# Editing a minibinder against a bacterial molybdopterin synthase sulfur carrier subunit

Target, the sulfur carrier subunit: MIKISVLFFAGAREIVGQNRLEIELPALTSIAELRGILMVRFPRLESLASRAAFAVNEIFALPDTLLAQNDEVAFLPAVSGG

Starting minibinder, 69 residues: MSEPERQFLMETLRLILEVFVEYLREQGDTVEEIKAKVRGIVGILKYIFGRAPDSDVEQVVEEVAEEVN

Predicted starting complex, target first:
Amino acid sequence: MIKISVLFFAGAREIVGQNRLEIELPALTSIAELRGILMVRFPRLESLASRAAFAVNEIFALPDTLLAQNDEVAFLPAVSGG
Amino acid sequence: MSEPERQFLMETLRLILEVFVEYLREQGDTVEEIKAKVRGIVGILKYIFGRAPDSDVEQVVEEVAEEVN
């Protein structure tokens, strides 16, 4: 198991109810798999997650990017932040 | 791809990049660090795909970077 932090922005923050969430995942979990886990855990994210990107440690990530222990993941939805 | 679809994709990219800028601000990055990281996305895409991204993509990236203050 690895432990990561996910940061939320814009409307995602309101849906999740917090800015930051710590998640334990199997080793070798990809960004694509994390996206699916988040949609299961927070079904209201589905509309944002389909038009979202992720960054890992301040670098844009691809769907195949594998997560590591202590990674910081930003959930970046395509929404106006105002 | 149709012109409306392409415009939608460019708008989507712009919105995502604006959230990325806000993320970097919350991490404490300086204006110059944020501009550099936003501009660096072009290089990451080129490296991964073996070719430069379309000029529309480069233009959106540069516009977002220039707007950082």
């Amino acid at each position: 198991m690895i432990k990561i932090s996910v940061l939320f922005f814009a409307g995602a923050r309101e849906i999740v109810g917090q800015n930051r969430l710590e998640i334990e995942l199997p080793a070798l979990t990809s960004i694509a798999e994390l996206r699916g886990i988040l949609m299961v855990r927070f079904p209201r994210l589905e509309s944002l997650a389909s038009r979202a990107a992720f960054a890992v440690n301040e670098i844009f990530a691809l769907p195949d990017t594998l997560l590591a222990q202590n990674d910081e993941v930003a959930f970046l939805p395509a929404v106006s932040g105002g | 791809m149709s012109e409306p679809e392409r415009q939608f994709l460019m708008e989507t990219l712009r919105l995502i990049l604006e959230v990325f800028v806000e993320y970097l601000r919350e991490q404490g990055d300086t204006v110059e660090e944020i501009k550099a990281k936003v501009r660096g996305i072009v290089g990451i895409l080129k490296y991964i795909f073996g070719r430069a991204p379309d000029s529309d993509v480069e233009q959106v990236v540069e516009e977002v970077a220039e707007e950082v203050n």

The site centered on a hydrophobic surface formed by the target's strand residues L7, A53, A55, A74 and L76 and loop residues F9 and F60, with charges supplied by R13, R51, E58 and E72. The binder's first helix made most of the contacts, while its second reached target E58, F60 and L62.

All structures and outcomes described here were computed, not measured. Each round edited the best design so far, called the reference, and was compared with it.

## Round 1: I16R

Arginine replaced I16, a first-helix residue that rested against target A52, A53, F60 and A78. Predicted binding was far weaker, and the start remained the reference. No reliable bound arrangement emerged, plausibly because a long, charged side chain could not be buried in this nonpolar patch.

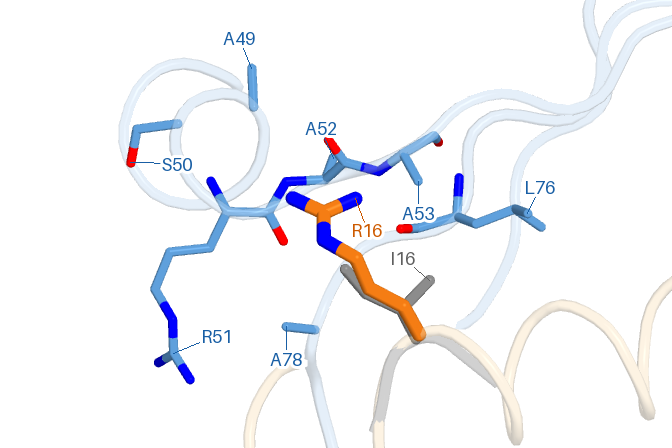
I16R laid onto the reference pose near target A52, A53 and A78, with the old side chain gray, the new one orange and target residues blue. The close-ups each come from a single predicted structure, whose polar contacts are dashed; the discussion ignores those that don't recur across predictions.

## Round 2: I16L

The same isoleucine, set among target F60 and the three alanines, became leucine. The calculation strongly disfavored the edit, which was dropped. The binder could not be placed with confidence. Since leucine is similarly hydrophobic but branches farther from the backbone, shape probably mattered here as well.

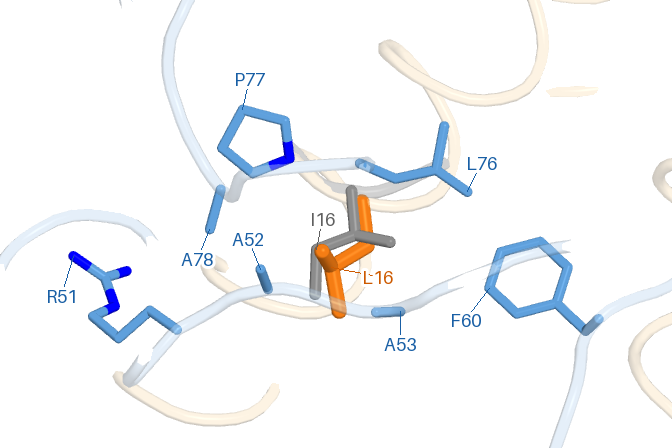
I16L overlaid on the reference pose, among target A52, A53, F60 and A78.

## Round 3: E26K

Binder E26, which touched target F9 and formed a salt bridge with R13 from the first helix, became lysine. This was predicted to be highly deleterious and was not kept. The pose was uncertain, but a positive charge facing target R13 may have been repelled.

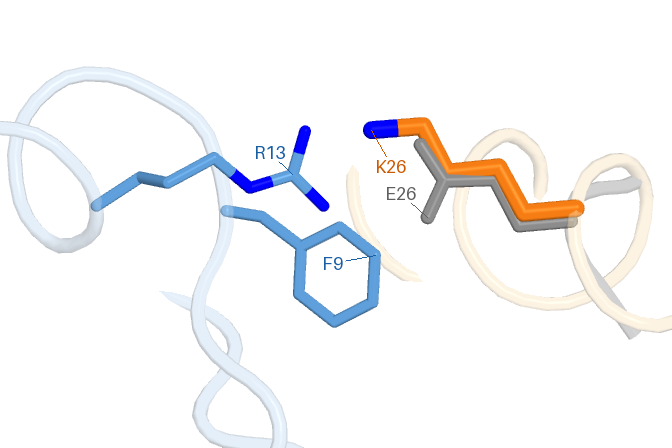
E26K superimposed on the reference pose beside target F9 and R13.

## Round 4: F8W and Q27K

Two first-helix residues changed together. F8 had leaned on target R51, while Q27 had touched target E58 and hydrogen-bonded to E72. Predicted binding was stronger, and the variant became the reference.

W8 kept the packing on target R51 and added a backbone hydrogen bond to it, K27 formed a salt bridge with target E72, and binder E26 lost contact with target F9. A lysine plausibly suited this acidic region, although this round alone could not separate the two edits.

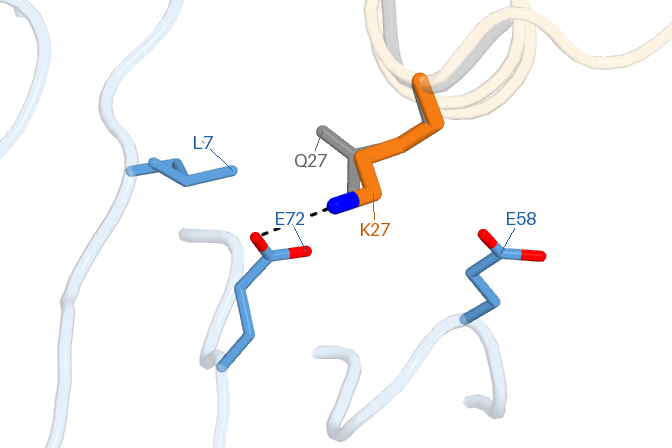
Q27K with target L7, E58 and E72.

## Round 5: I16K and V21K

Lysines replaced I16, in its nonpolar patch by target F60, and V21, a first-helix residue with no consistent target contact. The pair was far inferior by the score and was discarded. No dependable pose was found. The earlier edits at position 16 made I16K the likelier cause, though V21K may have contributed.

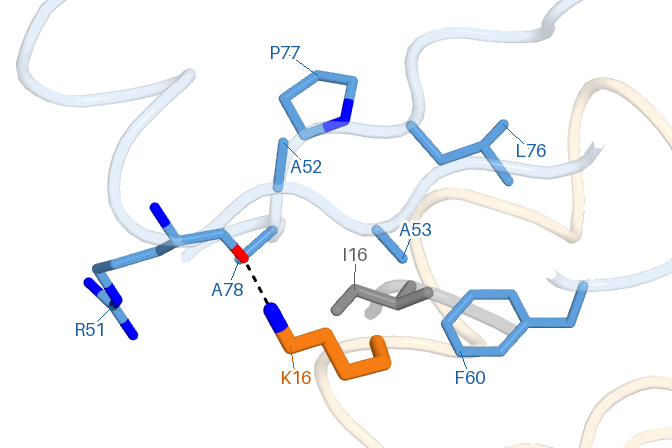
I16K amid target A52, A53, F60 and A78.

## Round 6: L15F

On the first helix, L15 lay against target A78 and S80 and was changed to phenylalanine. The calculation disfavored it, so leucine stayed. F15 touched both residues and also target V79, and binder E26 regained target F9. These added contacts did not explain the decline.

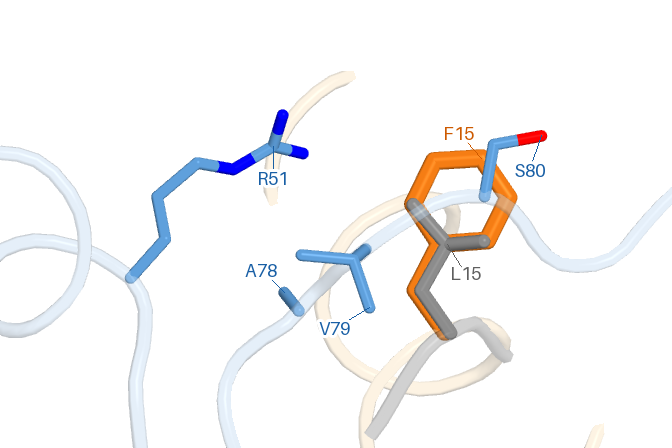
L15F next to target A78, V79 and S80.

## Round 7: D29Y

Tyrosine replaced D29, a binder loop residue whose negative charge sat close to target E58. The edit was predicted to be beneficial and entered the reference.

Y29 packed against target E58 and hydrogen-bonded to it, probably turning a repulsion into an attraction. On the second helix, I44 and L45 now reached target F60, and Y47 reached target L62. On the first, L17 lost target F60, F20 lost target E58, and Y23 gave up its hydrogen bond to the E58 backbone.

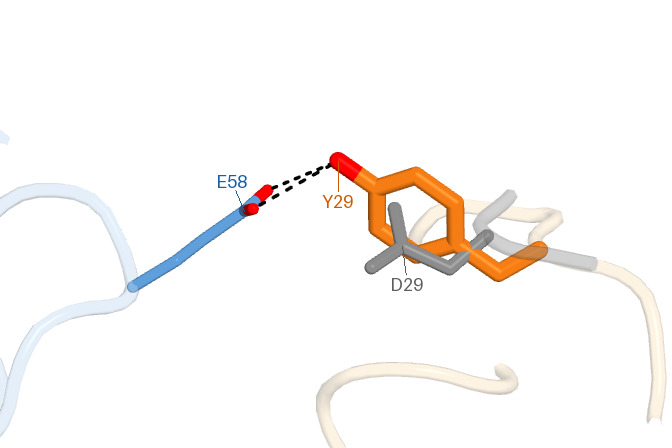
D29Y beside target E58.

## Round 8: T12Q and I41F

First-helix T12, hydrogen-bonded to target R51, became glutamine, and second-helix I41, resting on target F60, became phenylalanine. Predicted binding was about the same, and neither edit was retained. Q12 touched target A78 instead of R51, binder E11 lost its salt bridge to R51, and F41 covered target I59 as well as F60. Gains and losses may have canceled.

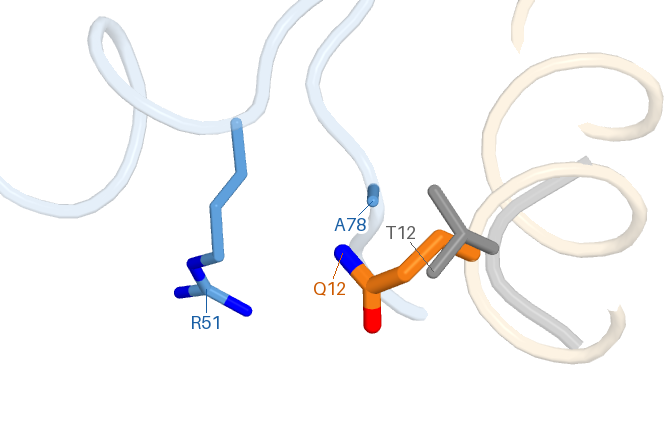
T12Q with target R51 and A78.

## Round 9: Y23W

Tryptophan replaced first-helix Y23, which contacted target L7, F9, E58 and A74 and hydrogen-bonded to E72. The edit was predicted to be neutral, and tyrosine stayed. W23 added packing against target A55 and E72 but lacked the hydrogen bond, suggesting an even trade between the two aromatic rings.

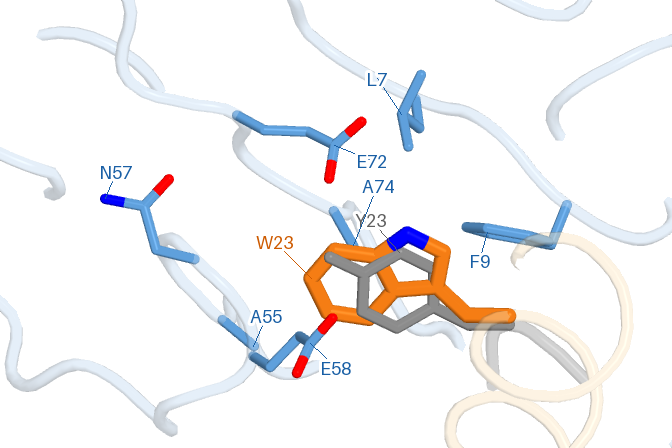
Y23W among target L7, F9, A55, E58, E72 and A74.

## Round 10: I41N

Binder I41, lying against target F60, became asparagine. The variant was superior by the score and took over as the reference.

N41 still touched target F60 and also hydrogen-bonded to the backbone of E58 and F60. Binder L17 and F20 recovered their contacts with target F60 and E58, respectively. The amide probably helped by satisfying backbone groups in this target loop, which neither isoleucine nor phenylalanine could do.

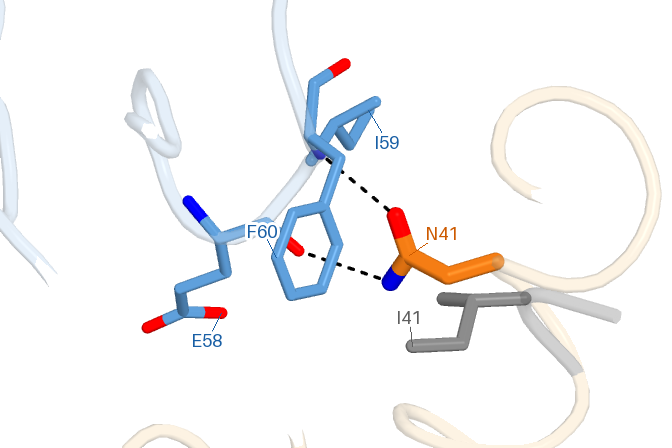
I41N alongside target E58, I59 and F60.

## Round 11: W8F

Binder W8, with its packing and backbone hydrogen bond to target R51, reverted to phenylalanine. The calculation had no clear preference, so W8 remained. F8 kept the packing without the bond. This pointed to Q27K as the likelier source of the gain in round 4.

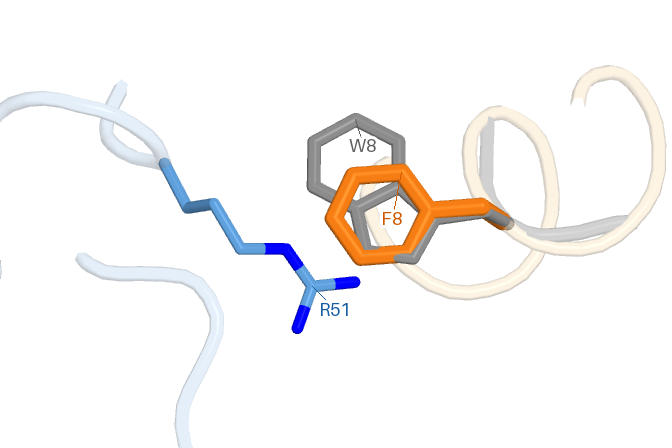
W8F next to target R51.

## Round 12: F20V

Valine replaced F20, whose ring reached from the first helix to target A55, E58, F60 and L76. Predicted binding weakened, and the edit was rejected. V20 touched only target F60 and L76. Binder L24 and K37 also lost packing on target E58, as did Y23 on target E72. The smaller side chain probably left the center of the interface underfilled.

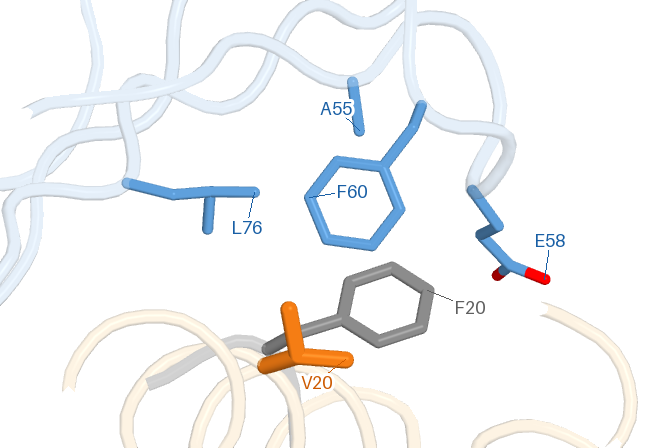
F20V facing target A55, E58, F60 and L76.

## Round 13: K37H and I44V

Both edits fell on the second helix, where K37 formed a salt bridge with target E58 and I44 touched target F60 and L62. Together they were predicted to be neutral and were not adopted. H37 hydrogen-bonded to target E58, perhaps standing in for the salt bridge, while V44 kept only target F60.

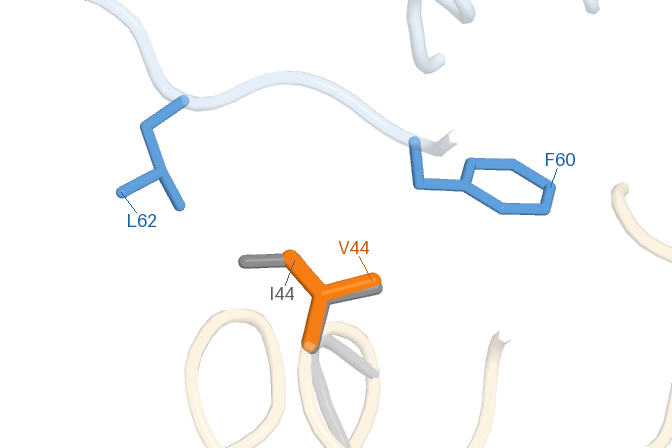
I44V with target F60 and L62.

## Round 14: Y47D

Second-helix Y47, which leaned on target L62, became aspartate. Predicted binding hardly changed, and the reference stood. D47 only grazed target L62, suggesting that this contact contributed little.

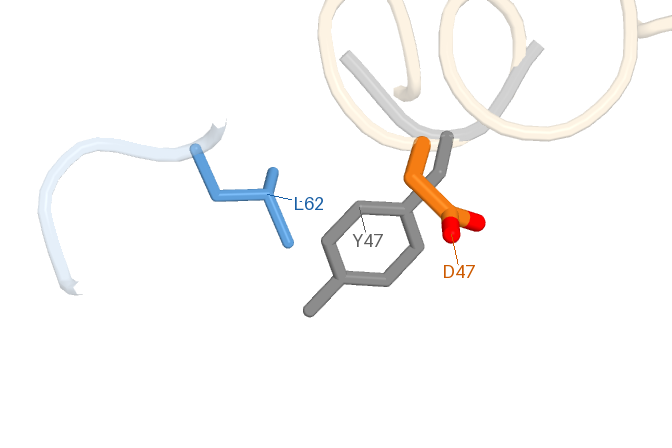
Y47D near target L62.

## Round 15: L15R

Arginine replaced binder L15, which by now touched target A78, V79 and S80. The variant was about level by the score and was set aside. R15 held all three contacts despite lying near the positive charge of target R51. A flexible aliphatic stem may have mimicked leucine better than the rigid phenylalanine ring had.

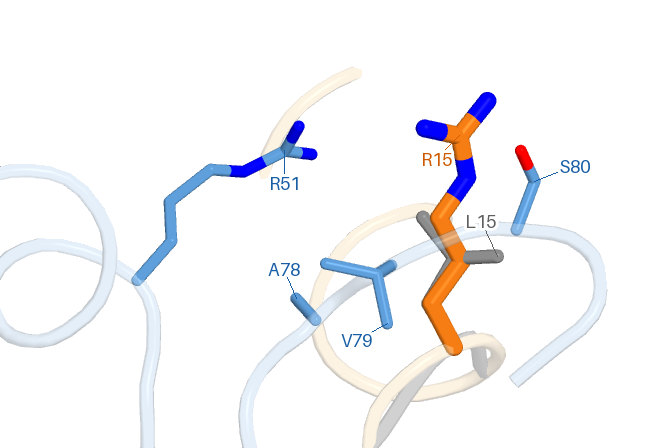
L15R with target R51, A78, V79 and S80.

## Round 16: Y47M

Binder Y47, against target L62, was exchanged for methionine. The calculation was indifferent, and tyrosine stayed. M47 kept that contact while binder I48 lost it, consistent with a tolerant edge of the interface.

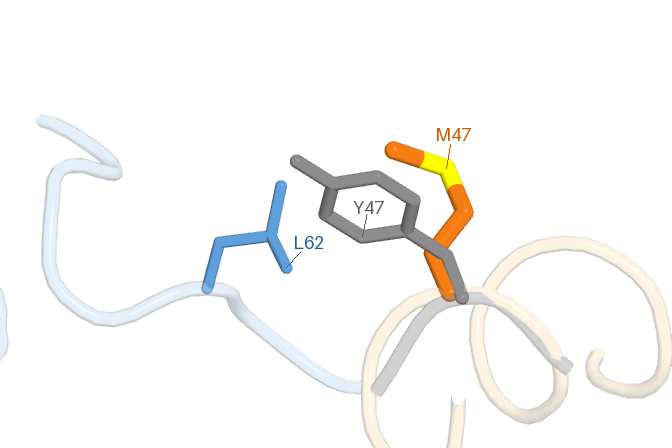
Y47M beside target L62.

## Round 17: E26D

Binder E26, salt-bridged to target R13, was shortened to aspartate. The edit was predicted to be neutral and was not carried forward. D26 scarcely reached target F9 or R13. The bridge thus seemed dispensable, and the penalty for E26K more likely came from introducing a positive charge.

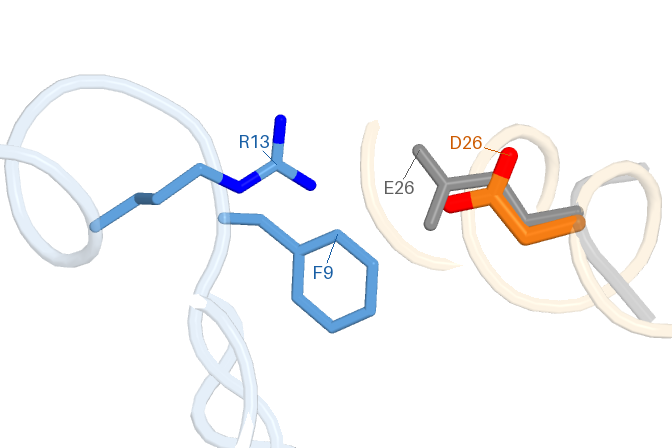
E26D near target F9 and R13.

## Round 18: E22Q

Glutamine replaced E22, a first-helix residue without a lasting target contact. Predicted binding was essentially unchanged, and the reference was kept. Q22 found no steady partner either, so this charge probably mattered little.

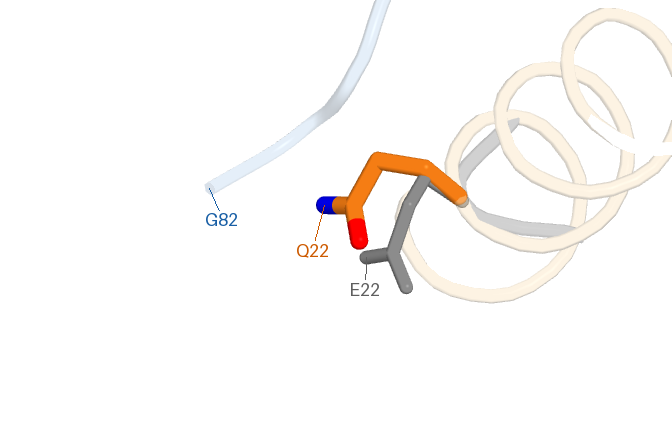
E22Q with target G82.

## Round 19: Y47E

Binder Y47, in contact with target L62, became glutamate. The calculation neither favored nor disfavored the edit, and it was left out. E47 touched target L62, while binder I48 no longer did. Position 47 appeared to accept aromatic, aliphatic and acidic side chains alike.

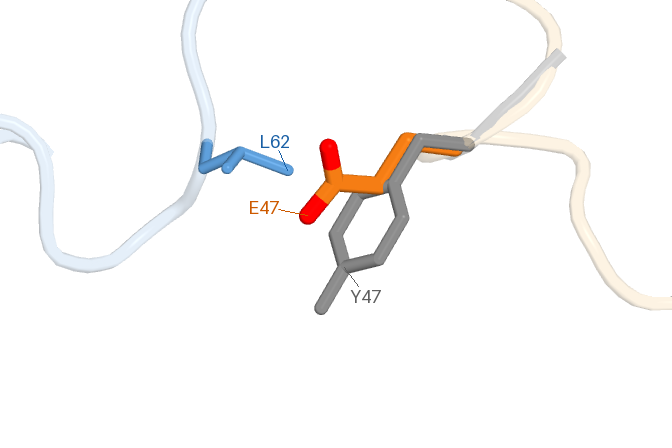
Y47E next to target L62.

## The resulting design: F8W, Q27K, D29Y and I41N

The best design was the reference set in round 10: MSEPERQWLMETLRLILEVFVEYLREKGYTVEEIKAKVRGNVGILKYIFGRAPDSDVEQVVEEVAEEVN

Its predicted binding was far stronger than that of the start, and its interface was modelled with confidence.

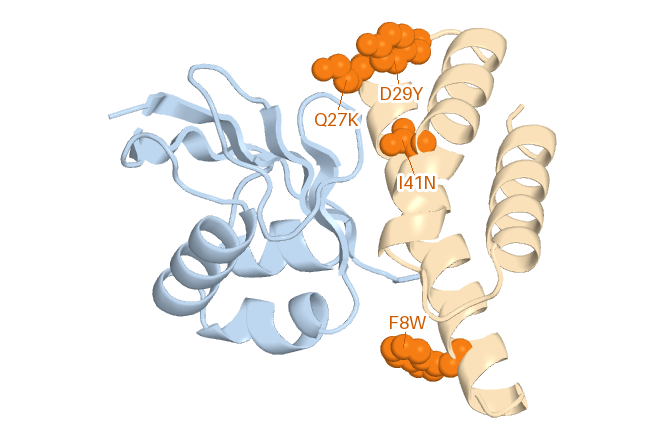
The whole final complex, with the target pale blue, the binder pale orange and side chains that differ from the start as orange spheres.

## What this target wants from a binder

The predictions favored a closely fitted hydrophobic center on the first helix: isoleucine at 16 against target A52, A53, F60 and A78, phenylalanine at 20 over target A55, F60 and L76, and either tyrosine or tryptophan at 23 by target L7 and F9.

Around that center, they favored polar partners for the target's acidic side chains and loop backbone. Binder Y29 hydrogen-bonded to target E58, and N41 to the backbone of target E58 and F60. K27, which bridged target E58 and E72 in the final design, probably helped too, though it was never tried alone. Binder positions 8, 22 and 47 tolerated the alternatives tried, as did 37 and 44 when edited together.

By these predictions, the things to avoid in the binder were a positive charge or even leucine at 16, a small side chain such as valine at 20, phenylalanine at 15, lysine at 26 near target R13, and aspartate at 29 beside target E58.